Antibody Fv substitutions against endodeoxyribonuclease RusA

The target is endodeoxyribonuclease RusA from Cellulosilyticum: MAIRFTVPGEPKGKARPRVFNQGGKSHAMTPQDTLSYESLVKWVFTNTMEARKLQGEIEAKIVAMYPIPKAMTKKNRQLIDEGKLHPTKKPDLDNVAKIILDSLNKVAFDDDSQVTRLIVEKHFSDNPRVEVTLIERFEKK

The starting Fv has heavy (H:) and light (L:) chains, each numbered sequentially: VH: EVQLQESGAELMKPGASVKISCKATGYDDDDQFIEWIKQRPGHSLEWIGEIILDNGYTYYNEKVKGKVTFTADASSNTAYMQLSSLTSEDSAVYYCARREFSVLYWGQGTTLTVSS VL: DIELTQSPATLSVTPGDSVSLSCRASQSVFSTLHWYQQKSHESPRLLIKYANELASGIPSRFSGSGSGTDFTLSINSVETEDFGVYFCQQSFSRQLTFGGGTKLDIK

All structures and outcomes here come from computation, and none has been measured in the laboratory.

Problem: How does L:F30L, in CDR-L1, compare with the starting sequence?

Solution: It ranks far lower. L:F30 rests against target P8 and L40, and with the smaller leucine the complex cannot be modelled reliably. The starting pose may depend on the ring's broad surface. The starting design remains the parent sequence.

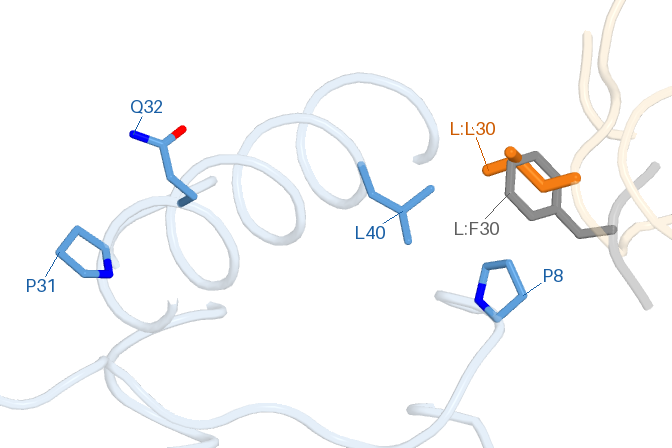
L:F30L is shown with the old side chain in gray, the new one in orange, and target P8, P31, Q32 and L40 in blue. In every panel, a dashed line is a polar contact in that particular model; a bond that most other predictions lack is treated as absent in the text.

Problem: What happens when L:F30L is combined with H:D31H, in CDR-H1?

Solution: Predicted affinity is higher, and both substitutions enter the parent sequence. The pose shifts: H:D31 lay against target M1 and A2, whereas H:H31 hydrogen-bonds to target E59 and touches I135. L:L30 meets target P8 and W43, and H:D30 gains a salt bridge to target K61. Since the leucine alone is damaging, the histidine appears to support an arrangement that accommodates it.

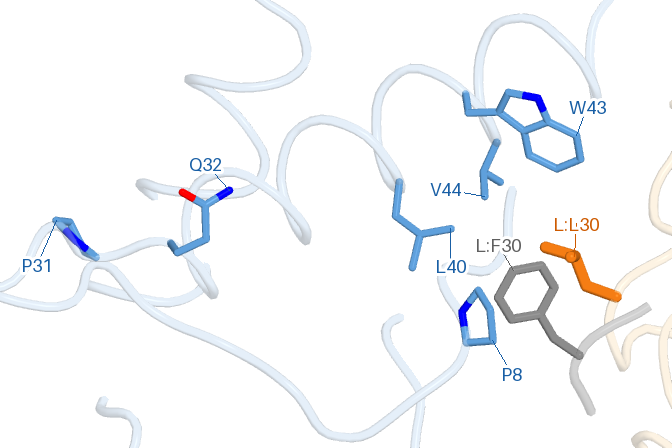
L:F30L appears with target P8, L40, W43 and V44.

Problem: How does a variant with H:Y59R in CDR-H2 and L:R94Y in CDR-L3 fare?

Solution: It is predicted to bind much more weakly and is dropped. In the parent sequence, H:Y59 hydrogen-bonds to target E50, and L:R94 to the backbone of target A2 and T48. The variant has no dependable pose. Exchanging tyrosine and arginine may disturb these bonds, but either substitution could be responsible.

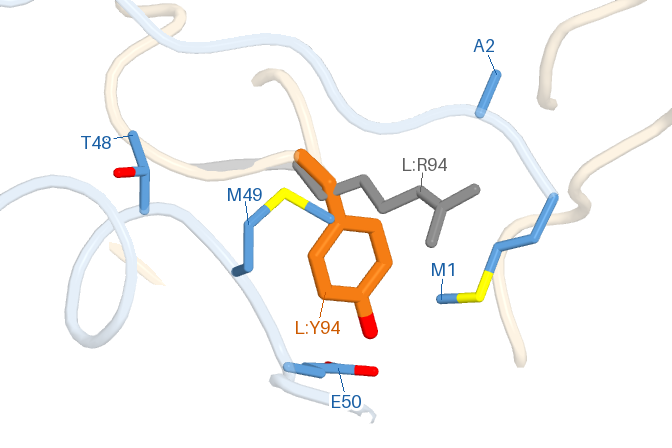
L:R94Y is overlaid on the parent pose, beside target M1, A2, T48, M49 and E50.

Problem: What is the effect of H:Y59L together with H:R99N, in CDR-H3?

Solution: The pair is predicted to be severely damaging, so the parent sequence stays. Leucine cannot reproduce the tyrosine's hydrogen bond to target E50. Asparagine removes a positive charge beside target R4, which might seem helpful, but no convincing complex emerges and the two effects cannot be separated.

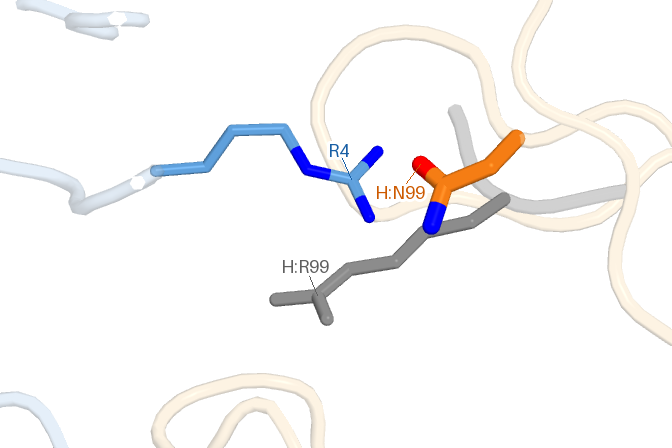
H:R99N is drawn with target R4.

Problem: Where does H:Y59F rank when paired with L:F92P, in CDR-L3?

Solution: It ranks far lower, and neither substitution is kept. Lacking the hydroxyl, H:F59 touches target M49 and E50 without the hydrogen bond. L:P92 only grazes target W43 and N47, which the phenylalanine covered. The pose also shifts, breaking the links from H:D30 to target K61 and from H:H31 to target E59. Lost aromatic surface and a constrained loop backbone may both contribute.

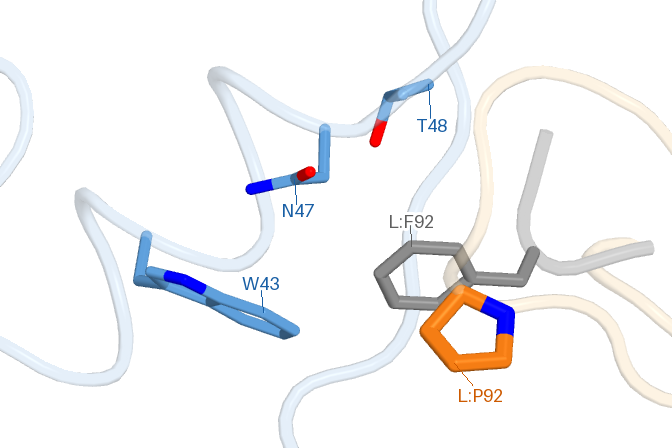
L:F92P is seen with target W43, N47 and T48.

Problem: What does H:I52L, in CDR-H2, do on its own?

Solution: Predicted affinity is much lower, and isoleucine stays. H:I52 only brushes target A2 and I135, yet the leucine variant cannot be placed with confidence. These slight contacts do not explain the loss; isoleucine's branching might help shape the loop.

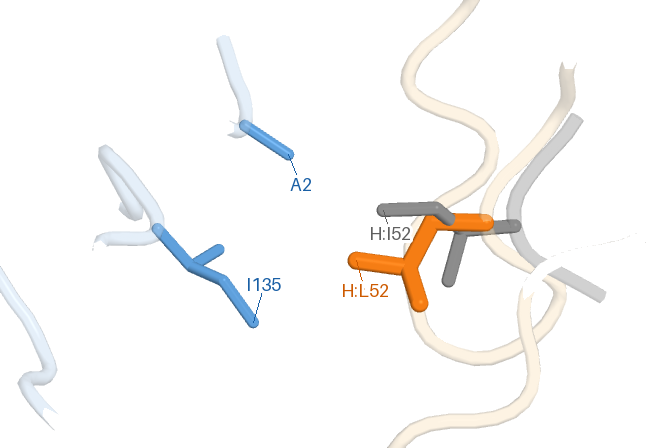
H:I52L is shown near target A2 and I135.

Problem: How does the single substitution L:F92R perform?

Solution: It underperforms badly in silico and is discarded. L:F92 lies against target W43 and N47, while the arginine variant finds no reliable binding mode. A flexible, charged side chain is probably a poor replacement for a ring beside tryptophan.

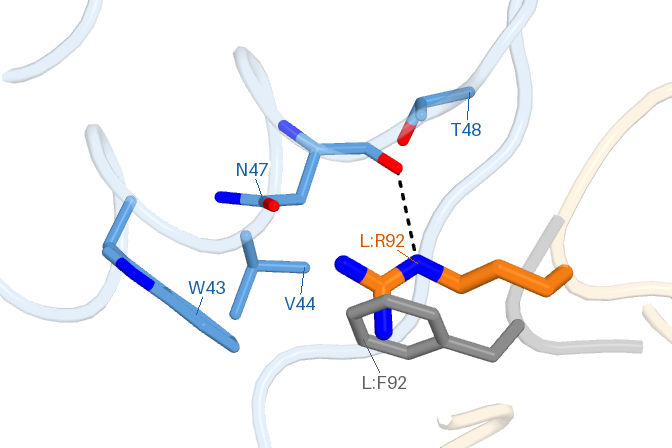
L:F92R appears beside target W43, V44, N47 and T48.

Problem: What follows from H:F101H in CDR-H3 plus L:T32N in CDR-L1?

Solution: The variant is predicted to bind more tightly and becomes the parent sequence. H:F101 touched target V63, M65 and E131. H:H101 lies against target R4, F5 and E131, hydrogen-bonds to the backbone of F5 and V132, and bonds to R4 through its own backbone. A polar ring plausibly suits the backbone groups of these strands. L:N32, like the threonine, hardly reaches target T6, although L:Y50 gains a hydrogen bond there. Neither substitution is tested alone, so the gain belongs to the pair.

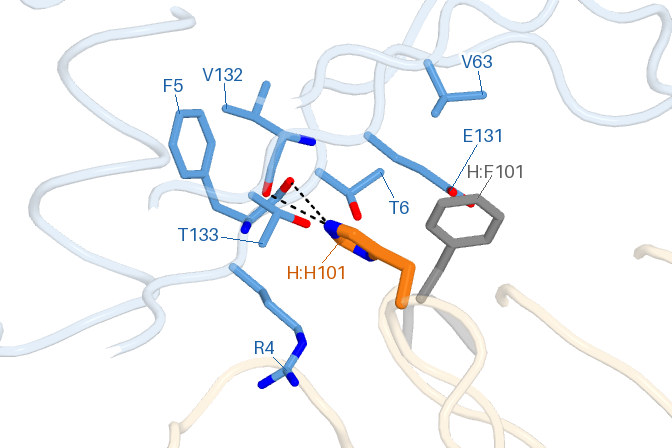
H:F101H is drawn among target R4, F5, T6, V63, E131 and V132.

Problem: How does L:F92R behave in this parent sequence?

Solution: It is again predicted to be highly damaging, and phenylalanine is retained. L:F92 now contacts target N47 and T48, and arginine once more leaves the pose uncertain. The same result in two backgrounds suggests that this patch favors a large nonpolar side chain.

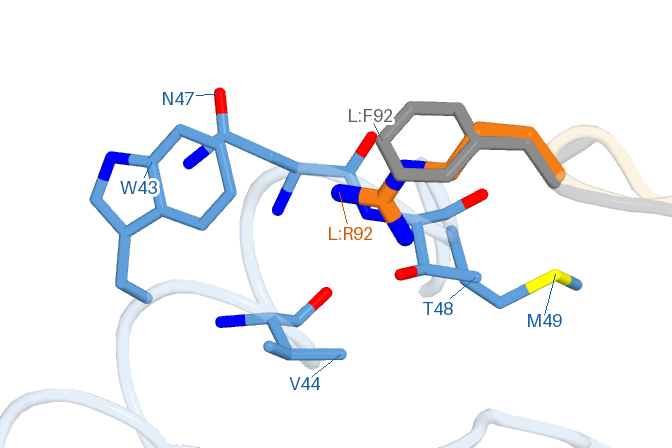
L:F92R is superimposed on the parent pose, with target W43, N47, T48 and M49.

Problem: What is the result of L:S93K, in CDR-L3?

Solution: It is predicted to be advantageous and is carried forward. Serine scarcely touches target T48 and M49, whereas lysine lies along T48 and hydrogen-bonds to the backbone of target N47. Its longer reach probably accounts for the gain, as no salt bridge appears.

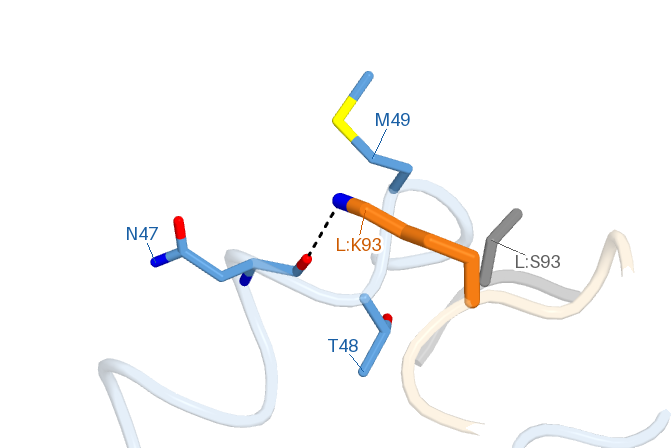
L:S93K is shown with target N47, T48 and M49.

Problem: How does the neighboring substitution L:R94L compare?

Solution: It is predicted to be tolerated, ranking about level, and the parent sequence is unchanged. Here the arginine makes only glancing contact with target M1, A2 and T48. Leucine settles against target T48 and M49, but this added packing brings no clear benefit.

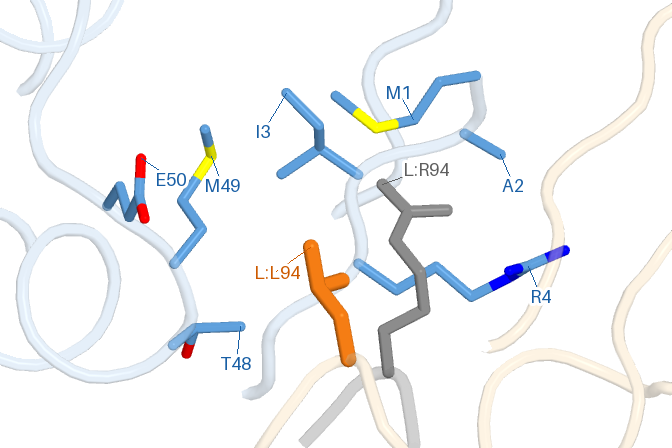
L:R94L is seen near target M1, A2, T48 and M49.

Problem: What does H:R99S, in CDR-H3, change?

Solution: This variant outperforms the parent sequence in silico and replaces it. H:R99 pressed a positive charge against target R4. Serine hydrogen-bonds to R4 instead, and H:E35 gains a salt bridge to the same residue. The small neutral side chain likely relieves repulsion and makes room for that pairing. H:R99N also removed the charge, but its different shape or the accompanying H:Y59L may have outweighed any benefit.

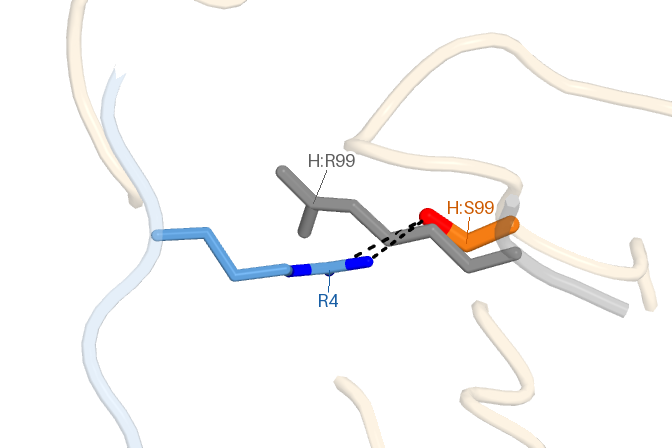
H:R99S appears next to target R4.

Problem: How do H:H31V in CDR-H1 and L:Y50Q in CDR-L2 fare together?

Solution: Predicted affinity is far lower, and both are rejected. H:H31 hydrogen-bonds to target E59, while L:Y50 bonds to target T6 and N127 and leans on R129. Neither replacement holds a consistent contact, and as the pose shifts H:H101 loses contacts with target R4 and F5. Both rings may be anchors, though their separate contributions are unknown.

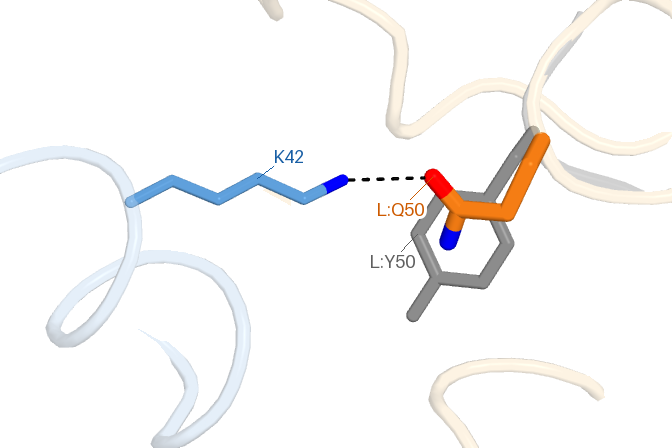
L:Y50Q is shown with target K42, with the parent binder overlaid on the variant's pose.

Problem: What comes of L:E53Y in CDR-L2 with L:K93H in CDR-L3?

Solution: The variant ranks much lower and is not adopted. L:E53 forms a salt bridge with target R129 and a hydrogen bond with S125. Tyrosine instead contacts target D126 and N127, bonding to the D126 backbone. L:H93 loses the lysine's bond to target N47, and L:Y50 loses its hold on target T6. The new contacts apparently cannot offset these combined losses.

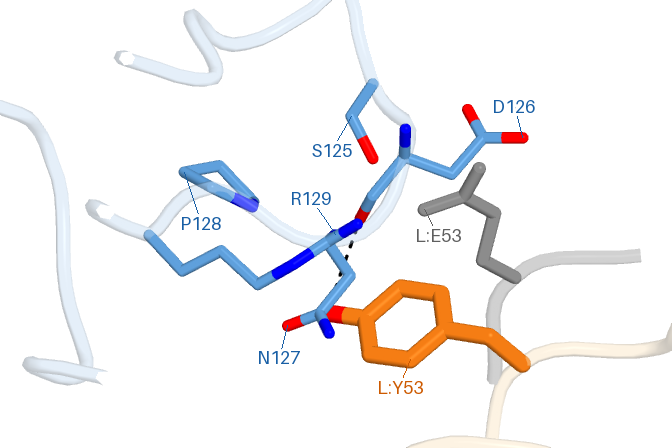
L:E53Y is drawn with target S125, D126, N127 and R129.

The best design carries H:D31H, H:R99S, H:F101H, L:F30L, L:T32N and L:S93K. It ranks far higher than the start and has a confidently predicted interface.

Its sequence is: VH: EVQLQESGAELMKPGASVKISCKATGYDDDHQFIEWIKQRPGHSLEWIGEIILDNGYTYYNEKVKGKVTFTADASSNTAYMQLSSLTSEDSAVYYCARSEHSVLYWGQGTTLTVSS VL: DIELTQSPATLSVTPGDSVSLSCRASQSVLSNLHWYQQKSHESPRLLIKYANELASGIPSRFSGSGSGTDFTLSINSVETEDFGVYFCQQSFKRQLTFGGGTKLDIK

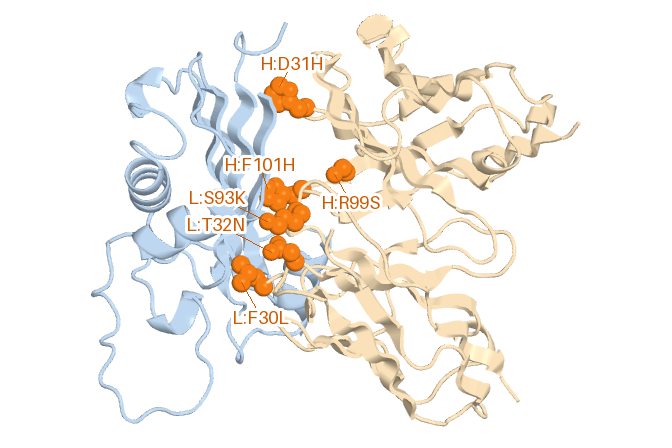
The final complex shows the target in pale blue and the binder in pale orange, with side chains that differ from the start as orange spheres.

The predictions favor a binder that meets the target's strands with polar groups. Target R4 is best served by small, neutral H:S99, alongside salt bridges from H:E35 and H:E50. Rings that can hydrogen-bond appear to suit the nearby surface: H:H31 at target E59, H:H101 at target F5 and T6, and L:Y50 at target T6 and N127. Acidic L:E53 complements target R129. The evidence for these last four positions comes from paired substitutions.

Along the target helix containing W43, N47 and T48, the predictions favor aromatic L:F92 and a long hydrogen-bond donor such as L:K93, while L:R94 can give way to leucine. They argue against arginine facing target R4 or replacing L:F92, against L:F30L without H:D31H, and against even the conservative H:I52L. H:Y59, which finally bonds to the backbone of target A2, also seems worth keeping: every variant that replaces it ranks far lower, although each carries a second substitution.